# Mutating a minibinder against a Nisaea STAS/SEC14 domain protein

The target was a STAS/SEC14 domain-containing protein from Nisaea, possibly a single domain of it.

Target sequence: MPDYAPHGNYEIALDPRYDHVIRVAASGSVNIEMLRIHNDRTNEIVEGFRGRPYGMVCDFNGGMIMTPDAEDAWIRSAASRVARGWSAVAYHFDDTADYRSMVRAQVTRVFDSIGVPWFEAADETSALAWVLEQLGQSTGT

Starting binder, 63 residues: MPRPRLTKATARLIAAGLRRMSDDELDEFYAEVVEAEAPYGPSDALDEFVRAYVDVVERIARR

Backbone model:
């Protein structure tokens, strides 16, 4: 992974505050080779949930675009994740995002094909709040 | 705010995805790209995008 780009690449990790929320940050072109690598990392995290419901928050920025092959690969790899507890995904664009309407078409096509509930949020805070609501979690105790 | 202007590599990625878009998505996306590129003026990459867009629209019209 190059160390120089301020716009990032494709990164995935658990949210540090909520142990059932996966964070994805993506920029640049997402081809099938990149998606395969990140699917392995996602699978490792998801295995740790042991089938418990979880959500995903996606930060799309810069020149993020998927190839059609990457879309198809995402659909195939993610089909089992809904059965294994993937219950919600929210995404948002930051102000560096290019090509929003194509990216929206791509990711909603993926999410609709998989059958995971989704939401386009105005910002990260709204995306996280929506996902937590879908999981039945609250900011209370 | 300044965005990187469209490159030929990006135009090719876009072209590969256009066939999957609905008529409404295509119209919205075309407007988005043209507006974003307007401050930069003409380029080979923008011409490539426009040609790919026209090819998809014509394919739809033939149906």
């Amino acid at each position: 992974m190059p160390d120089y780009a301020p716009h990032g690449n494709y990164e995935i990790a658990l949210d540090p505050r909520y142990d059932h929320v996966i964070r994805v940050a993506a920029s640049g072109s997402v081809n099938i080779e990149m998606l395969r690598i990140h699917n392995d990392r996602t699978n490792e995290i998801v295995e740790g949930f042991r089938g418990r419901p979880y959500g995903m928050v996606c930060d799309f920025n810069g020149g993020m675009i998927m190839t059609p092959d990457a879309e198809d690969a995402w659909i195939r790899s993610a089909a089992s994740r809904v059965a294994r507890g993937w219950s919600a995904v929210a995404y948002h664009f930051d102000d560096t995002a290019d090509y929003r309407s194509m990216v929206r078409a791509q990711v909603t096509r993926v999410f609709d094909s998989i059958g995971v509930p989704w939401f386009e949020a105005a910002d990260e805070t709204s995306a996280l709040a929506w996902v937590l609501e879908q999981l039945g979690q609250s900011t209370g105790t | 705010m300044p965005r990187p202007r469209l490159t030929k590599a990006t135009a090719r990625l876009i072209a590969a995805g256009l066939r999957r878009m609905s008529d409404d998505e295509l119209d919205e996306f075309y407007a988005e790209v043209v507006e974003a590129e307007a401050p930069y003026g003409p380029s080979d990459a923008l011409d490539e995008f426009v040609r790919a867009y026209v090819d998809v629209v014509e394919r739809i019209a033939r149906r």

The site on the target included the stretch from Ile65 to Asp72, a loop carrying Asp98 and Tyr99, and the helix running from Arg100 through Arg109. The binder faced it mainly with its first two helices.

All structures and binding effects here were computed, not measured, and could be mistaken. Each round mutated the incumbent, the best design so far, and was compared with it.

## Round 1: Leu6Phe and Arg20His

The Leu6Phe/Arg20His variant lost a great deal of predicted affinity. It yielded no reliable pose. Binder Leu6 had only grazed target Tyr99, but Arg20 had formed salt bridges with target Glu71 and Asp72. Shorter, mostly neutral histidine would struggle to replace those, though the two mutations were not separated.

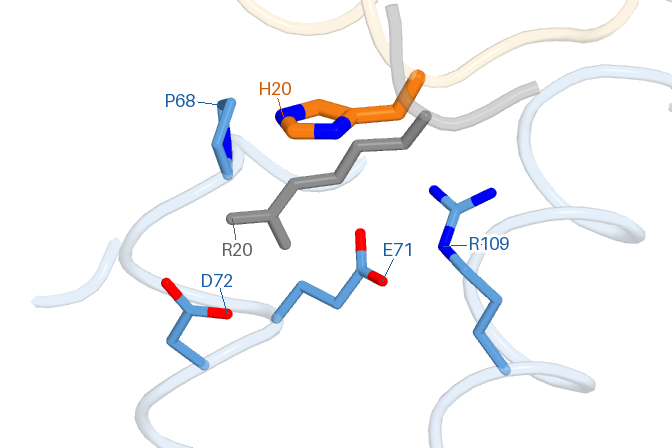
Arg20His beside target Pro68, Glu71, Asp72 and Arg109, with the old side chain gray, the new one orange and target residues blue. These views use one predicted model apiece and draw its polar contacts as dashes; the discussion ignores those that don't recur across predictions.

## Round 2: Gly17Leu

Gly17Leu was a predicted gain for binding. Glycine, in the binder's first helix, had scarcely reached target Pro68 and Met102, whereas leucine packed against both, plus Ile65 and Gln106. Filling that space apparently outweighed the contacts lost by binder Ala16, Leu18 and Arg20. This variant became the incumbent.

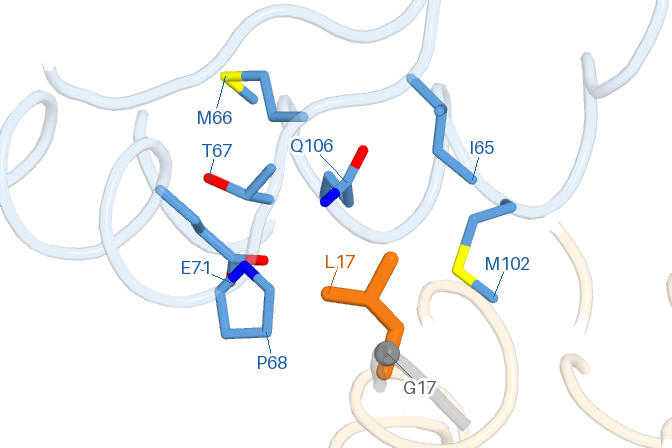
Gly17Leu among target Ile65, Pro68, Met102 and Gln106.

## Round 3: Leu46Phe

So here was the deal with Leu46Phe: it bound the target worse in the prediction. Neither side chain at this position in the binder's third helix kept contact with the target, so the contacts left the loss unexplained.

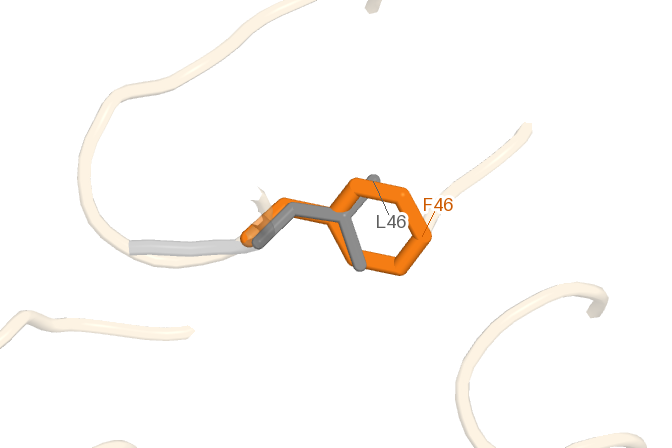
Leu46Phe, with no target residue near enough to draw.

## Round 4: Leu17Gly and Tyr40Phe

My guess from the modelling was that Leu17Gly with Tyr40Phe weakened binding. Restoring glycine removed leucine's packing against target Ile65, Pro68, Met102 and Gln106, although neighbouring binder residues regained some contacts. Binder position 40 stayed off the interface, making the emptied space the likelier cause.

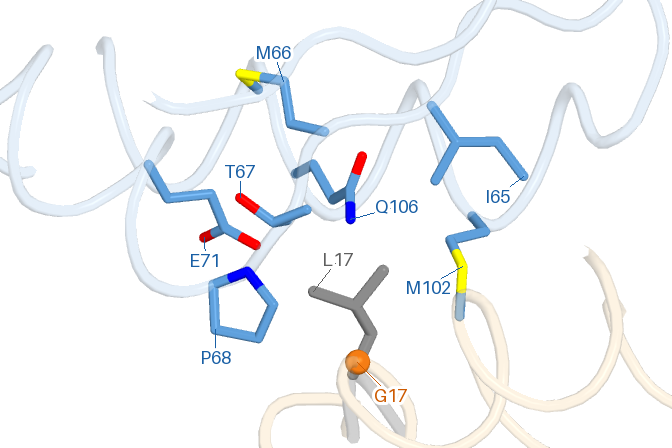
Leu17Gly among target Ile65, Pro68, Met102 and Gln106.

## Round 5: Leu6Phe and Leu17Ala

The Leu6Phe/Leu17Ala variant lost predicted affinity. Phenylalanine in the binder's opening loop packed against target Tyr99, which leucine had only brushed. Alanine, however, kept just Met102 from Leu17's target partners. A methyl group was probably too small for this space.

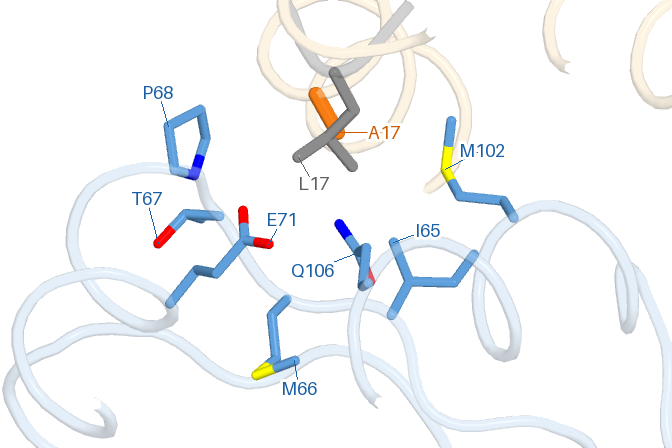
Leu17Ala among target Ile65, Pro68, Met102 and Gln106.

## Round 6: Leu17Phe and Met21Asn

Leu17Phe with Met21Asn was a large predicted loss for binding. No dependable pose emerged. Binder Leu17 and Met21, the latter in the loop after the first helix, had both packed against target Met102. An oversized ring at 17 or a polar amide at 21 could each have spoiled that greasy contact.

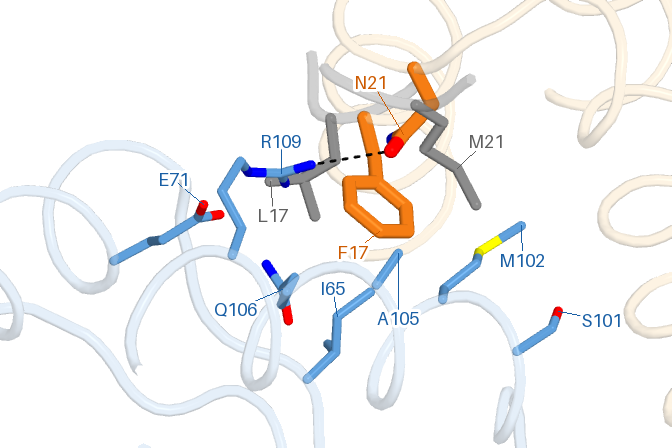
Leu17Phe and Met21Asn near target Ile65, Met102, Ala105 and Gln106.

## Round 7: Arg20Lys and Glu25Met

Here was the deal with Arg20Lys and Glu25Met: the variant was predicted to bind far worse. Its placement was too uncertain to read. Lysine kept the charge that had paired with target Glu71 and Asp72, but lacked arginine's broad hydrogen-bonding tip. Binder Glu25, in the second helix, had rested on target Ala105, and its replacement may also have mattered.

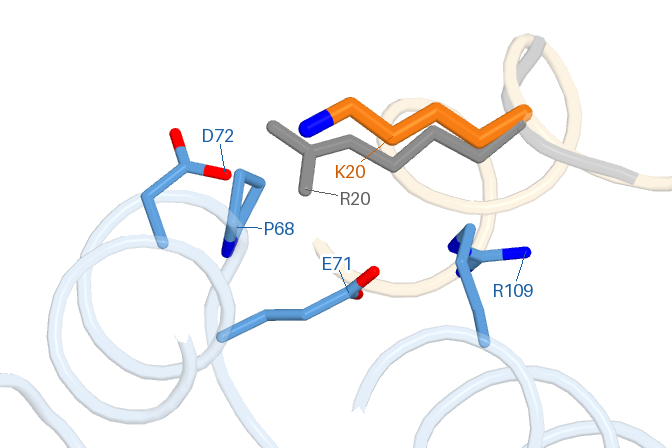
Arg20Lys laid onto the earlier design's pose, beside target Pro68, Glu71, Asp72 and Arg109.

## Round 8: Leu17Asn and Tyr40Phe

My guess, going by the prediction, was that Leu17Asn with Tyr40Phe strengthened binding. Asparagine still packed against target Pro68 and Met102, and added hydrogen bonds to Gln106 and the backbone of Met66. Its amide seemed to satisfy polar groups that leucine could only cover.

Binder Phe40 made no lasting target contact. Since it had also appeared in round 4, the difference between those variants lay at position 17. Both mutations entered the incumbent.

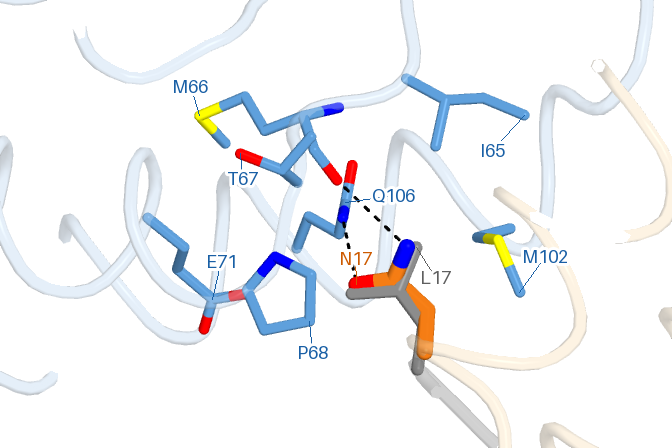
Leu17Asn among target Met66, Pro68, Met102 and Gln106.

## Round 9: Arg20Trp

The Arg20Trp variant lost much of its predicted affinity. Tryptophan kept the backbone hydrogen bond to target Arg109, but gave up the Glu71 and Asp72 salt bridges and the packing and hydrogen bond at Pro68. This lone mutation suggested that the acidic patch needed arginine's charge and shape, consistent with rounds 1 and 7.

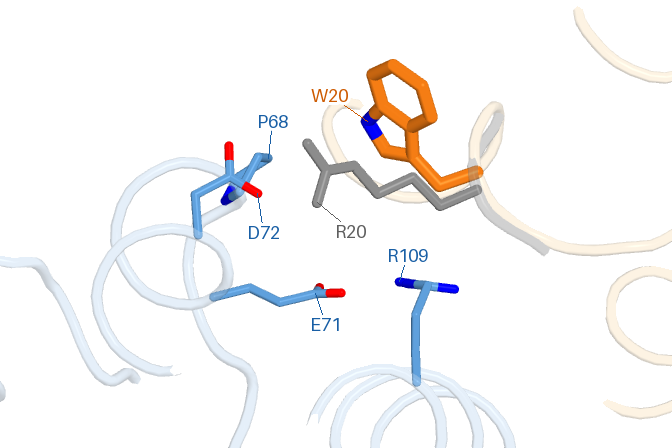
Arg20Trp beside target Pro68, Glu71, Asp72 and Arg109.

## Round 10: Ile14Met and Phe29Val

Ile14Met with Phe29Val was a predicted loss for binding. Methionine in the binder's first helix kept isoleucine's packing against target Tyr99 and Met102. Valine in the second helix touched target Ser101 and Met102 but no longer reached Tyr99, and binder Glu28 lost its salt bridge to target Arg104. Removing the ring was the more plausible cause, though it was not isolated.

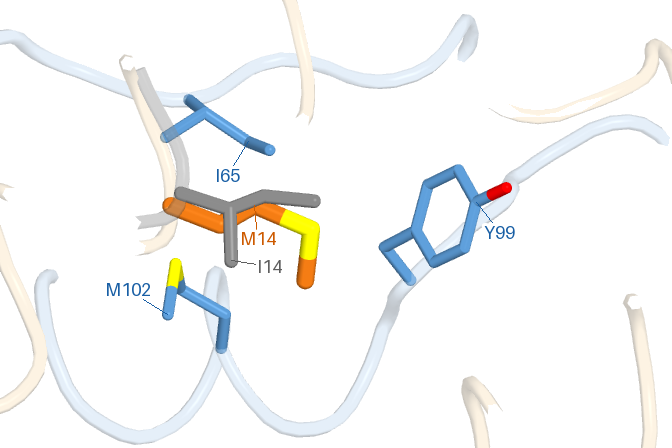
Ile14Met beside target Ile65, Tyr99 and Met102.

## Round 11: Leu13Tyr and Leu18Phe

The deal with Leu13Tyr and Leu18Phe was that the variant bound far worse in the model. It settled into no trustworthy pose. In the binder's first helix, Leu13 had fitted against target Ser29, Ile65 and Thr67, while Leu18 had skimmed Met102. Either aromatic ring might have crowded the interface or disturbed the binder's own packing.

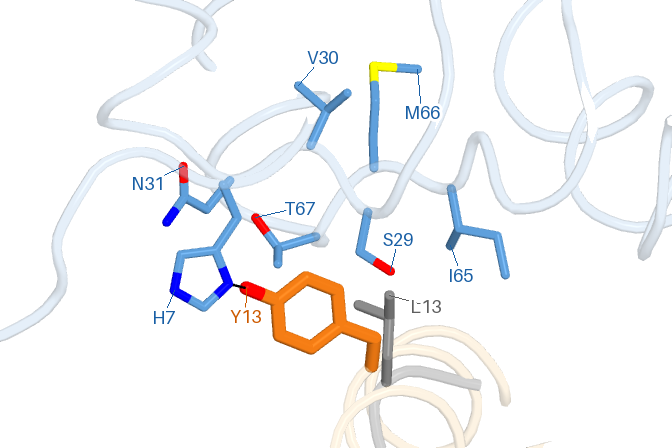
Leu13Tyr near target Ser29, Ile65 and Thr67.

## Round 12: Met1Glu and Ala36Arg

My guess from the computation was that Met1Glu with Ala36Arg strengthened binding. Ala36, in the binder's second helix, had made no steady target contact. Arginine reached target Asp98 and Tyr99, packing against both, forming a salt bridge with the aspartate and hydrogen-bonding to the tyrosine.

Binder Glu1 lost methionine's faint touch on target Thr96, while binder Arg3 gained a hydrogen bond to the target's Ala97 backbone. Arg36 looked the likelier contributor but was not tried alone. Both mutations were carried forward.

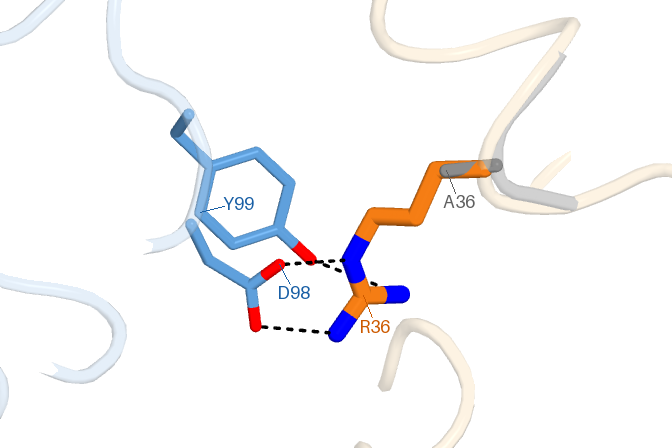
Ala36Arg beside target Asp98 and Tyr99.

## Round 13: Ala9Glu and Ile60Arg

The Ala9Glu/Ile60Arg variant kept roughly the same predicted affinity. These positions, in the binder's first and third helices, held no steady target contact before or after, so the new charges presumably found no partner there. The incumbent stayed.

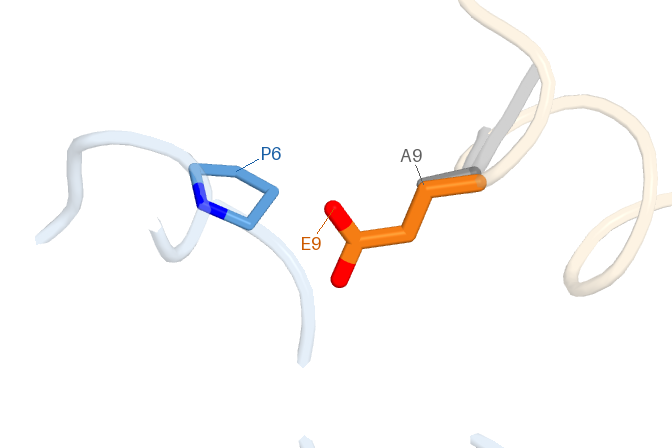
Ala9Glu near target Pro6.

## Round 14: Ile14Phe and Ala16Gly

Ile14Phe with Ala16Gly was a large predicted loss for binding. Phenylalanine retained target Ile65 and Tyr99 but lost Met102, and glycine all but let go of target Pro68, where alanine had packed. Binder Leu6 also left target Tyr99. A poorly fitting ring, a helix loosened by glycine, or both could have been responsible.

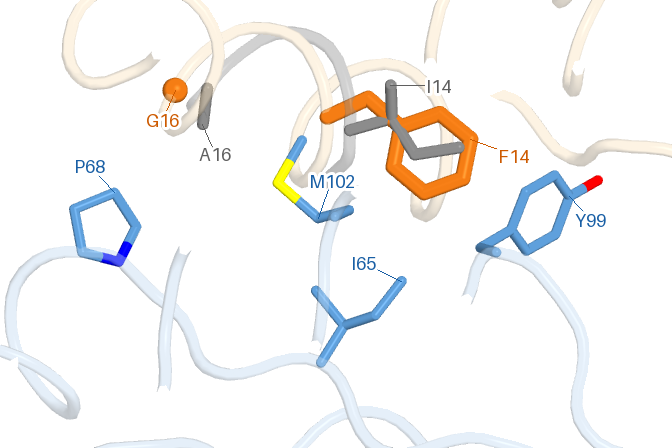
Ile14Phe and Ala16Gly beside target Ile65, Pro68, Tyr99 and Met102.

## Round 15: Pro2Arg

So here was the deal with Pro2Arg: it was predicted to bind about the same. Neither residue in the binder's opening loop engaged the target steadily, suggesting that extra positive charge helped little without a partner. The mutation was not kept.

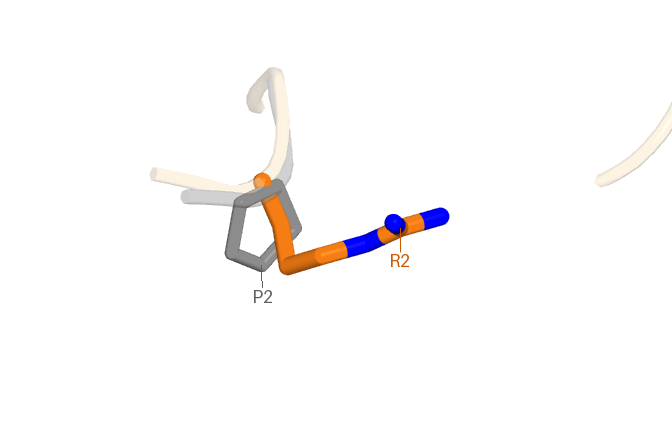
Pro2Arg, with no target residue within drawing range.

## Round 16: Asn17Gly

My guess, based on the model, was that Asn17Gly greatly weakened binding. Glycine lost the hydrogen bonds to target Met66 and Gln106 and most of the contact with Pro68 and Met102. Binder Leu6 lost its packing on target Tyr99, and Arg36 its hydrogen bond there. This single change isolated the value of Asn17, which appeared to steady the wider interface too.

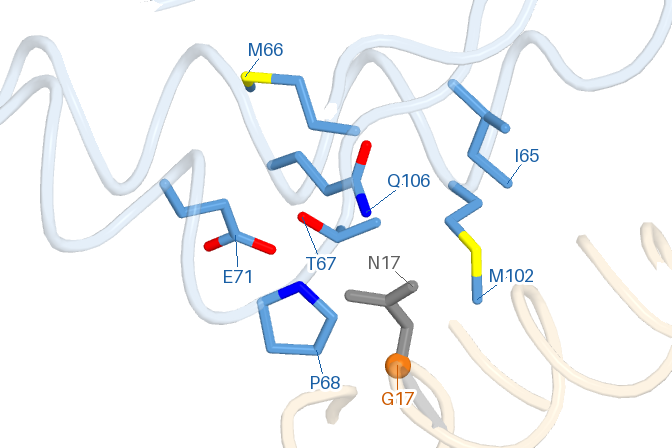
Asn17Gly among target Met66, Pro68, Met102 and Gln106.

## Round 17: Ile14Ala and Asn17Ala

The Ile14Ala/Asn17Ala variant lost predicted affinity heavily. Binder Ile14 had packed against target Ile65, Tyr99 and Met102, whereas alanine merely brushed Met102. Ala17 still packed on Met102 but had no amide for hydrogen bonding. Together, the truncations probably hollowed out the middle of the interface.

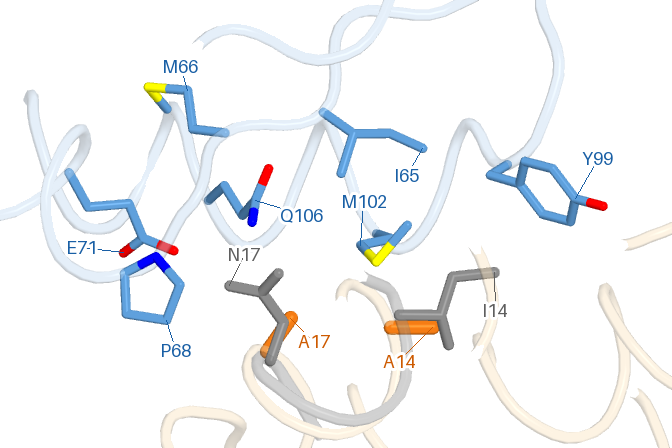
Asn17Ala and Ile14Ala near target Ile65, Met66, Tyr99, Met102 and Gln106.

## Round 18: Asp27Ser

Asp27Ser was essentially binding-neutral in the prediction. This position in the binder's second helix stayed clear of the target, which probably explained why its charge was dispensable. The incumbent was retained.

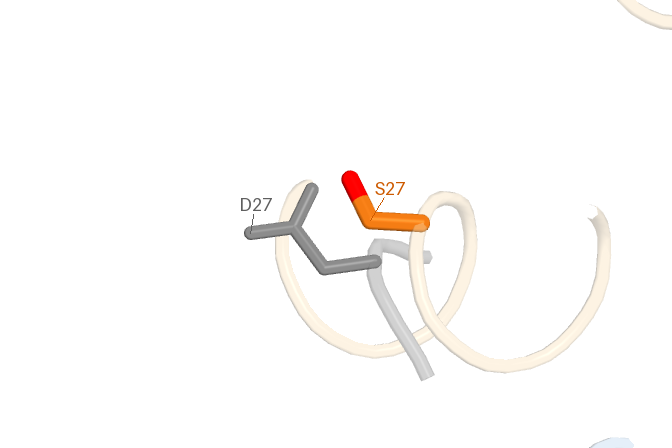
Asp27Ser, with no target residue close enough to show.

## Round 19: Glu32Tyr and Arg36Tyr

Here was the deal with Glu32Tyr and Arg36Tyr: the variant was expected to bind far worse. No credible pose remained. Binder Glu32 had hydrogen-bonded to the target backbone at Tyr99, Arg100 and Ser101, where a helix begins and exposed amides suit a carboxylate. Binder Arg36 had paired with target Asp98. Neutral, bulky tyrosines were unlikely to fill either role, though their separate costs remained unknown.

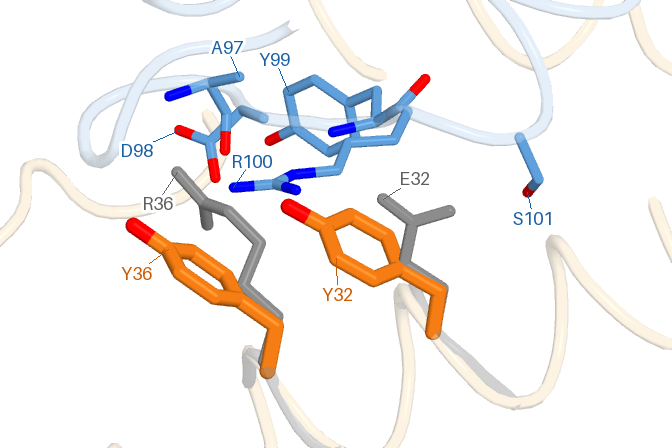
Glu32Tyr and Arg36Tyr laid onto the earlier design's pose, beside target Asp98, Tyr99, Arg100 and Ser101.

## The final design

The best design came from round 12 and differed from the start by Met1Glu, Gly17Asn, Ala36Arg and Tyr40Phe. It was predicted to bind far better than the starting binder, with a confidently modelled interface.

Final sequence: EPRPRLTKATARLIAANLRRMSDDELDEFYAEVVEREAPFGPSDALDEFVRAYVDVVERIARR

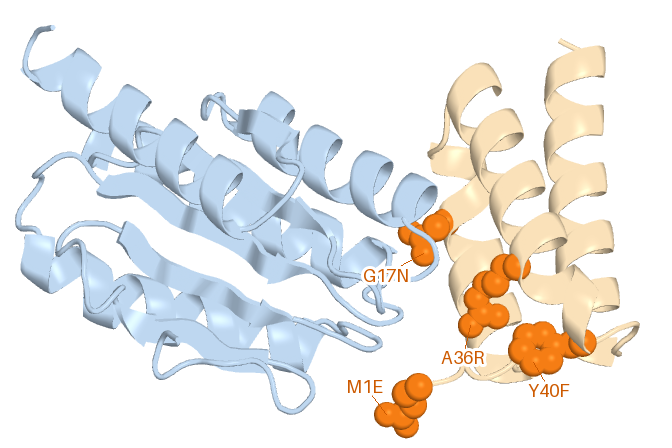
The whole final complex, with the target pale blue, the binder pale orange and side chains that differ from the start as orange spheres.

## What this target wanted from a binder

The predictions favored a hydrophobic centre, with binder Leu13, Ile14, Met21 and Phe29 covering target Ile65, Tyr99 and Met102 between them. At binder position 17, they favored a medium-sized side chain, best of all asparagine, which combined packing with hydrogen bonds to target Met66 and Gln106.

Around that centre, they favored matched charges: binder Arg20 against target Glu71 and Asp72, binder Arg36 against Asp98, and binder Glu32 at the start of the target helix. Arg20 had direct support from a single mutation, while the case for the other two and for the hydrophobic residues rested on paired mutations and contacts.

They disfavored glycine or alanine at 17, replacing Arg20, and variants that shrank Ile14 or Phe29 or put aromatic rings at 13, 14, 17, 18, 32 or 36. Charge changes away from the interface made little predicted difference, but Leu46Phe warned that a residue with no target contact could still matter.